User: The target is a PAS domain S-box protein from Xanthomonas, and the binder is an 81-residue minibinder.

Target: MRLSHLLGRVFSFWGRGLQHKVAAVDRVMAVIEFDLDGRILDANSNFLALMGYRLDEVVGQHHRMFVTAADRDSESYRHFWEGLRRGDFNAGRFCRLDRRGHEVWINASY

Starting design: LLKPEGFVPIDFEDDDDDDEILEAKVKKNDPNTLYFKERDKDGDIYYVLVSRDDGGNVTISYQREKNGKPSLIAVAQADPQ

Here is the predicted structure of the unmutated complex.
Amino acid sequence: MRLSHLLGRVFSFWGRGLQHKVAAVDRVMAVIEFDLDGRILDANSNFLALMGYRLDEVVGQHHRMFVTAADRDSESYRHFWEGLRRGDFNAGRFCRLDRRGHEVWINASY
Amino acid sequence: LLKPEGFVPIDFEDDDDDDEILEAKVKKNDPNTLYFKERDKDGDIYYVLVSRDDGGNVTISYQREKNGKPSLIAVAQADPQ
């Protein structure tokens, strides 16, 4: 993943003293990859540690495995995935469930 | 795939990187939101949205197209507050 190179150039373009925050985003950020149906294709060690899973427990499963019972069957959650399939992005603070069912609050961009 | 609706082209320098920037745009009336379309050295296409909020927090959304198959890459960190 070459995210740090792009961010370095973006921060330089913005010119606001953010250049030191570029380093090693991939090393400190939880990263997970999905197909457009919401099936999990891959996850890095930071994501797995954050959520308490092994990779083989999540690959092939659906993103809904991390979503609270109140949200996973909601119209809002269906619209979340419909938007992502259309090419809309979604970023914000989300409540998710770890492997033990405990709430984990994350700041994420999809 | 990410759609750059409401974005206008910008002149963004693409020097000596292994990746080729195919498109660079900024959201109309929002200089804190940038869109890029890139091709890596393996020929895979990346669609990247980078934005900065009022607090200086940066978010990144990106999708990859490999052999015509799109995927979504989500980036997260713990935010217990």
């Amino acid at each position: 993943m070459r995210l740090s190179h792009l961010l370095g150039r973006v921060f330089s373009f913005w010119g606001r003293g953010l250049q030191h925050k570029v380093a090693a985003v991939d090393r400190v950020m939880a990263v997970i990859e999905f197909d457009l149906d919401g099936r999990i294709l891959d996850a890095n060690s930071n994501f797995l540690a954050l959520m308490g899973y092994r990779l083989d427990e999540v690959v092939g499963q659906h993103h809904r495995m991390f979503v609270t019972a109140a949200d996973r069957d909601s119209e809002s959650y269906r619209h979340f995935w419909e938007g992502l399939r259309r090419g809309d992005f979604n970023a914000g603070r989300f409540c998710r469930l770890d492997r033990r069912g405990h709430e984990v609050w994350i700041n994420a961009s999809y | 795939l990410l759609k750059p609706e409401g974005f206008v082209p910008i002149d963004f320098e693409d020097d000596d990187d292994d990746d080729e920037i195919l498109e660079a745009k900024v959201k109309k009336n929002d200089p804190n939101t940038l869109y890029f379309k890139e091709r890596d050295k393996d020929g895979d296409i990346y669609y990247v949205l980078v934005s900065r909020d009022d607090g200086g927090n940066v978010t990144i959304s990106y999708q990859r197209e490999k052999n015509g198959k799109p995927s979504l890459i989500a980036v997260a960190q713990a935010d217990p507050q």

How does this design sit on the target?

Expert: The binder's strand from Leu72 to Gln77 makes backbone hydrogen bonds with target Ala30, Ile32 and Phe34 on one side, and Asn107 and Ser109 on the other. Binder Phe12, Leu34 and Phe36 cover the target's N-terminal helix, while binder Arg64, Ser71 and Ile73 surround target Glu33. All structures and binding effects here are computed, and none has been tested experimentally.

User: What does the binder swap A78P do?

Expert: The mutant ranks about level with the start, which remains the working design. Proline, like alanine, only grazes target Leu50, Trp105 and Ile106. It often disrupts strands, but may fit here because the strand is ending.

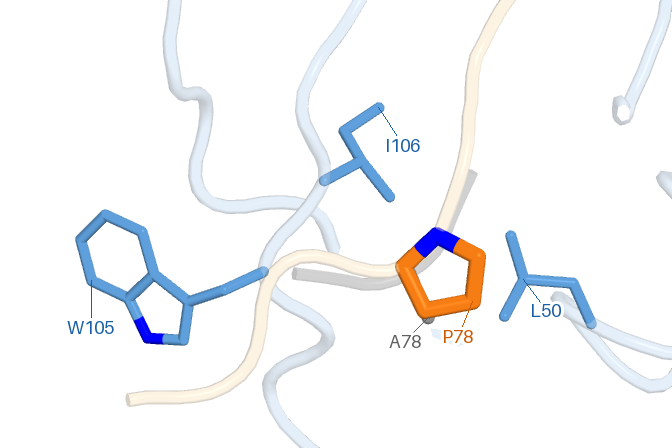
A78P beside target Leu50, Trp105 and Ile106, with the old side chain gray, the new one orange and target residues blue. Throughout, dashed lines are the polar contacts of just the one model drawn; some don't hold up in repeat predictions, and the text doesn't count them.

User: And Y46M with V75I?

Expert: Predicted affinity hardly moves, so neither is kept. Binder position 46 has no stable target contact either way. Ile75 preserves valine's packing against target Met29 and its backbone bond to Ser109, with no new partner for the extra carbon.

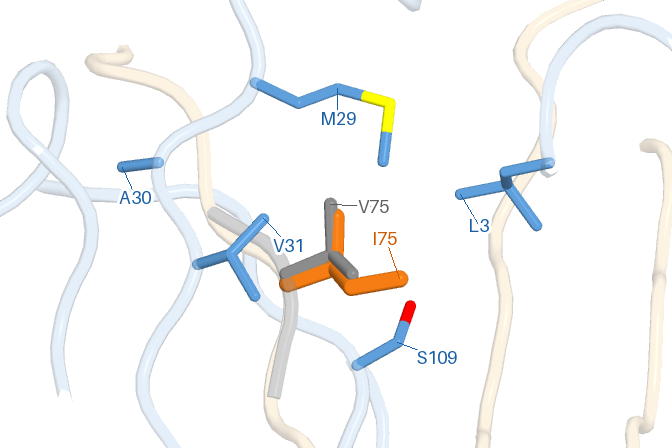
V75I near target Met29 and Ser109.

User: What about F12Y with L72R?

Expert: The pair is predicted to be tolerated, leaving the working design unchanged. Binder Tyr12 loses phenylalanine's packing against target Arg9, Val10 and Phe13. Binder Arg72 keeps the strand pairing but trades packing on target Trp81 and Tyr110 for contact with Leu36 and hydrogen bonds to the backbones of Leu84, Asp88 and Tyr110. Gains and losses may cancel.

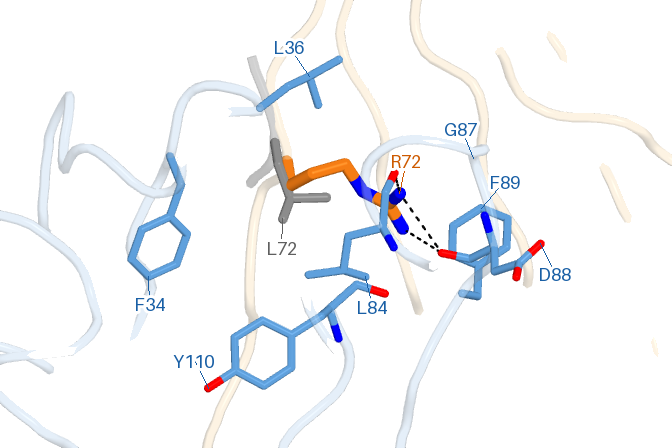
L72R among target Leu36, Leu84, Asp88 and Tyr110.

User: How does S61W fare?

Expert: It ranks about the same and is set aside. The large ring extends this strand position's packing from target Phe89 to Ala91 and Ser109, and its hydrogen bond goes to the backbone of target Asn90 instead of Tyr110. There appears to be room for an aromatic group.

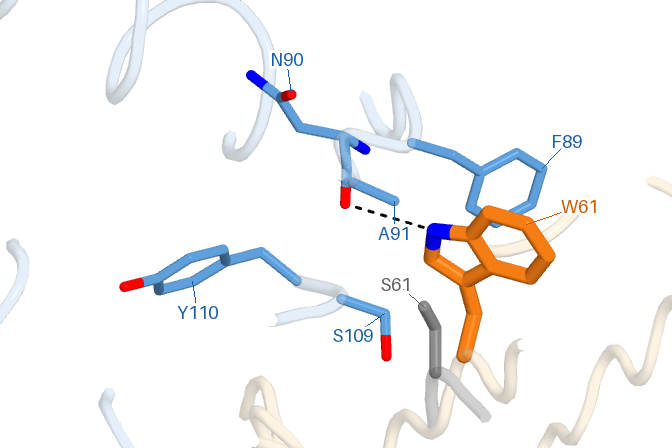
S61W with target Phe89, Asn90, Ala91 and Ser109.

User: What happens with D79A?

Expert: This swap is computed to be neutral and is not adopted. The binder loop loses its salt bridge to target Arg93 but retains its backbone bond to Trp105, suggesting that the charge pair is dispensable.

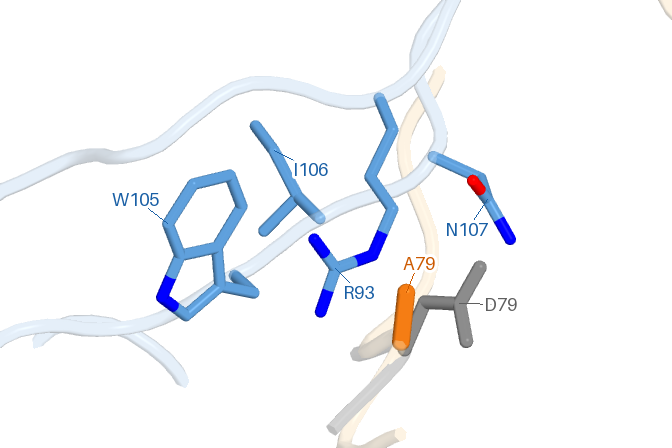
D79A near target Arg93 and Trp105.

User: And Q81N?

Expert: Predicted affinity holds steady, so glutamine stays. Either amide at the binder's tail only brushes target Arg93. A hydrogen bond appears between binder Tyr46 and the backbone of target Met1, without evident benefit.

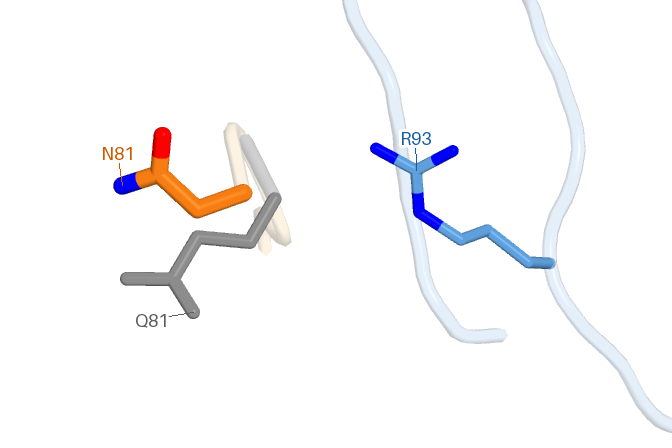
Q81N beside target Arg93.

User: What does L49I change?

Expert: The ranking is essentially unchanged, and leucine remains. Both isomers give this strand a similar hydrophobic surface against target Phe89.

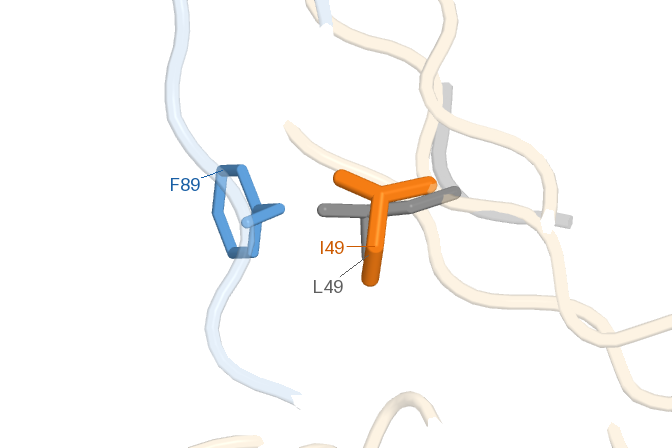
L49I beside target Phe89.

User: How about I73D?

Expert: Predicted affinity falls sharply, and the swap is rejected. Binder Ile73 lies against target Glu33, but the mutant cannot be placed reliably, so its contacts are unknown. Aspartate plausibly repels the glutamate, and its poor fit to strands could also unsettle the neighboring backbone pairing.

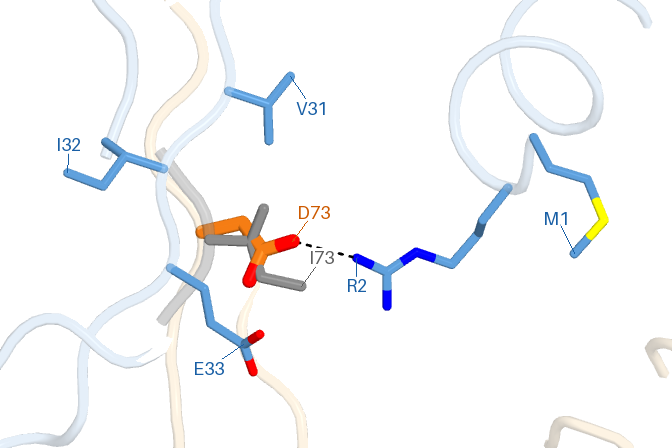
I73D near target Val31, Ile32 and Glu33.

User: What about D17P with D79S?

Expert: Together they are computed to be neutral, and neither carries forward. Binder loop position 17 makes no lasting target contact before or after. Ser79 replaces the salt bridge with hydrogen bonds to target Arg93 and Asn107, again suggesting that the charge is optional.

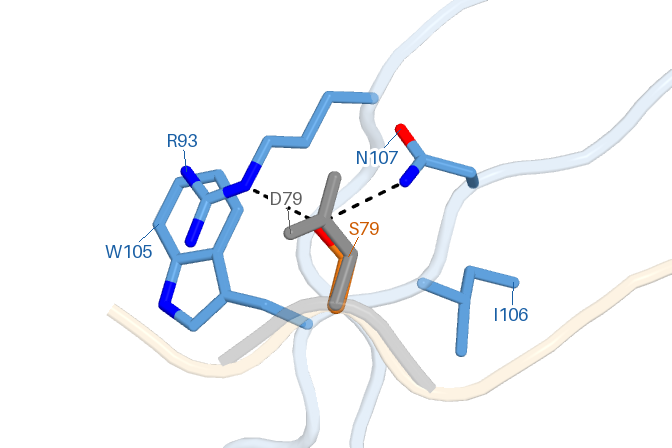
D79S with target Arg93, Trp105 and Asn107.

User: And A78I with P80E?

Expert: The mutant ranks alongside the working design and does not replace it. Binder Ile78 packs against target Leu50, which alanine scarcely reaches. Meanwhile, binder Glu80 loses proline's faint contact with target Arg93 and Trp105, and binder Asp79 loses its backbone bond to Arg93, possibly offsetting the added packing.

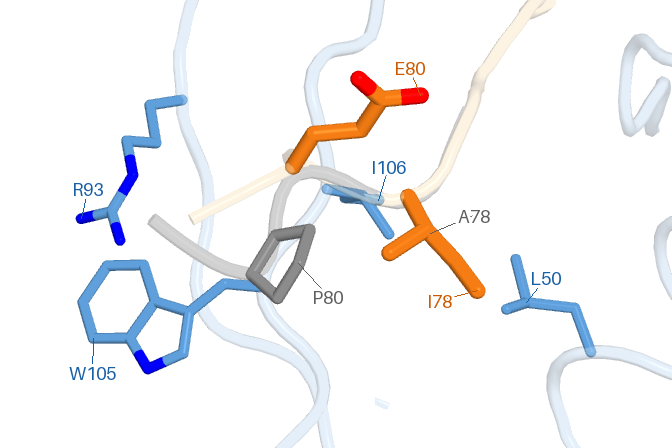
A78I and P80E near target Leu50, Arg93 and Trp105.

User: What do S61Y and Y62Q do together?

Expert: The modelled interface improves, and this mutant becomes the working design. Binder Tyr61 gives up serine's hydrogen bond to target Tyr110 but spreads across Phe89, Ala91 and Ser109. Binder Gln62 rests against target Met1, as tyrosine does, and packing shifts along the target helix. The ring may help, but tryptophan reaches the same patch without a gain, so neither swap can take sole credit.

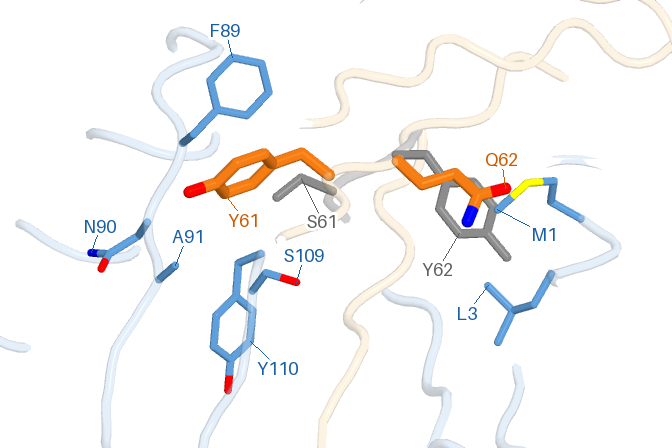
S61Y and Y62Q with target Met1, Phe89, Ala91 and Ser109.

User: On that design, what about L2F with F12D?

Expert: Predicted affinity stays much the same, so both are dropped. Binder Phe2 meets target Phe89 just as leucine does. Binder Asp12 exchanges packing on target Arg9 and Phe13 for a salt bridge to Arg9. Binder Glu38 loses its own bridge to that arginine, so one acid may simply replace another.

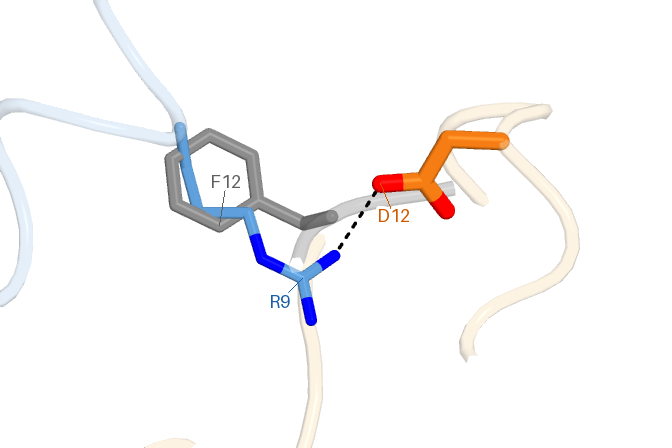
F12D beside target Arg9, with the old binder overlaid on the new pose.

User: How does Q63R fare?

Expert: It is predicted to be advantageous and joins the working design. Glutamine at this strand position only skims target Gly87, whereas arginine donates a hydrogen bond to the backbone of target Asp88. Longer reach probably helps, though no salt bridge is modelled.

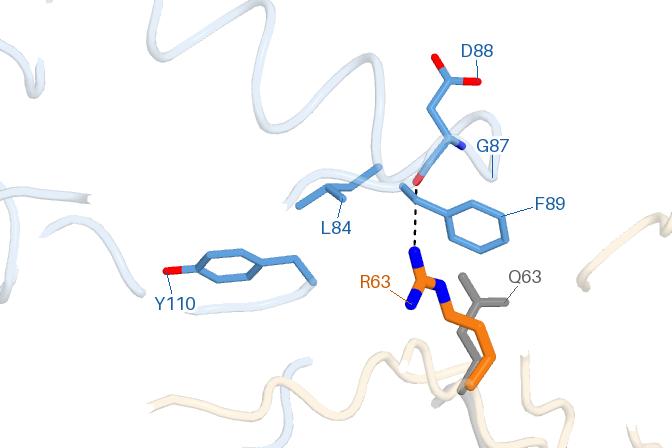
Q63R near target Gly87 and Asp88.

User: And L72I?

Expert: This mutant ranks about level, so leucine is retained. Isoleucine preserves the backbone bond to target Phe34 and the packing on Leu84 and Tyr110, while also reaching Leu36. The site seems to accept either branching pattern.

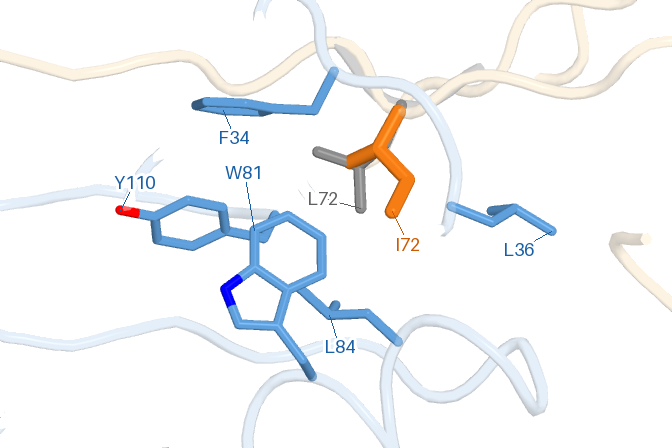
L72I among target Phe34, Leu36, Leu84 and Tyr110.

User: What happens with F36L and Q62P?

Expert: The modelled interface deteriorates, and the working design stands. Binder Leu36 keeps contact with target Leu6 and Val10 and adds Arg9. Binder Pro62 packs against target Leu3, whereas glutamine only grazes Met1. These contacts do not explain the decline. Proline lacks a backbone NH and may distort its strand, or leucine may fill less space than the ring, but the effects cannot be separated.

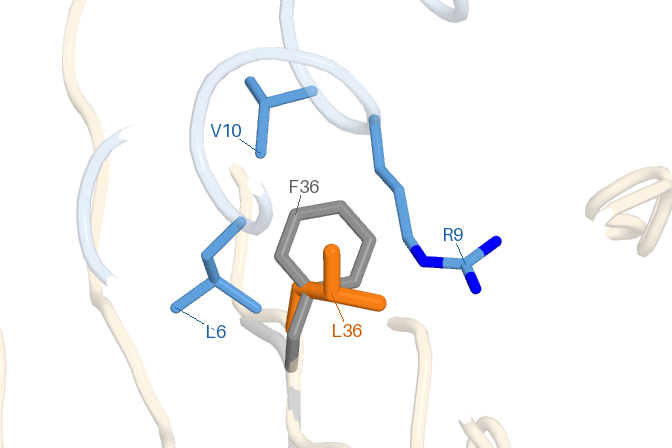
F36L near target Leu6, Arg9 and Val10.

User: What does V48T do?

Expert: Predicted affinity rises, and the swap enters the working design. Threonine has valine's strand-friendly branched shape and likewise sits against target Leu6. Its hydroxyl shows no bond to the target, leaving the cause unclear. The helix may settle differently, since binder Phe12, Glu38 and Gln62 gain packing on target Val10, Leu6 and Leu3 respectively, although some packing on target Arg9 and Met29 is lost.

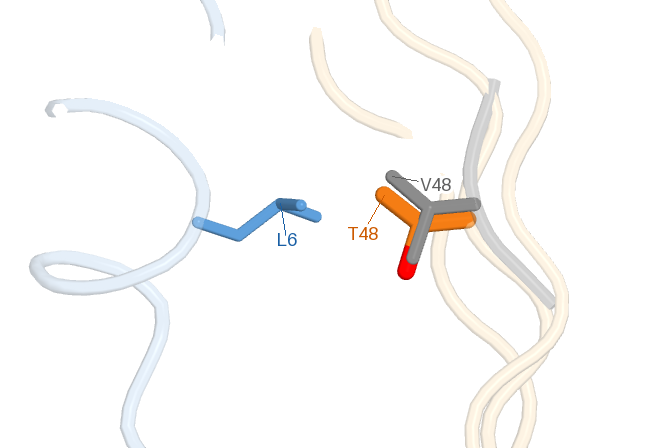
V48T beside target Leu6.

User: Which design ranks highest overall?

Expert: The one carrying V48T, S61Y, Y62Q and Q63R ranks far higher than the start, and its interface is confidently predicted.

Final design: LLKPEGFVPIDFEDDDDDDEILEAKVKKNDPNTLYFKERDKDGDIYYTLVSRDDGGNVTIYQRREKNGKPSLIAVAQADPQ

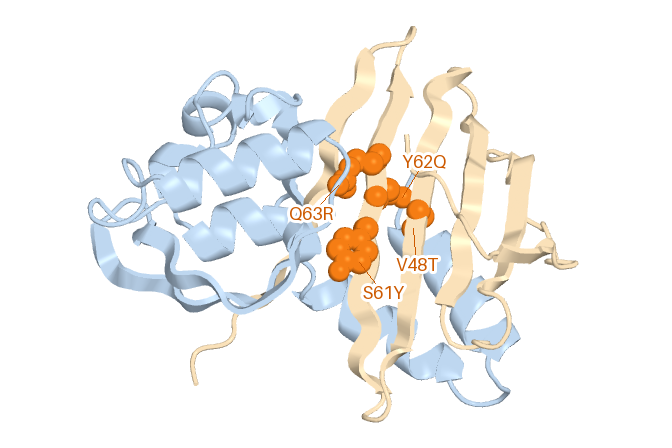
The final complex, with the target pale blue, the binder pale orange and side chains that differ from the start as orange spheres.

User: What does this target want from a binder?

Expert: The predictions favor a binder strand paired to the target through positions 72 to 77, with isoleucine at 73 and Arg64 and Ser71 engaging target Glu33. Hydrophobic binder residues such as Leu34 and Phe36 cover the target helix, where threonine is preferred to valine at binder position 48. They also favor binder Tyr61 over target Phe89, in combination with binder Gln62, and arginine at 63 reaching the backbone of target Asp88.

Binder positions 12, 72 and 78 to 81 accept the swaps tried without a predicted gain. The models argue most strongly against aspartate at 73, beside the target's glutamate, and also against combining leucine at 36 with proline at 62.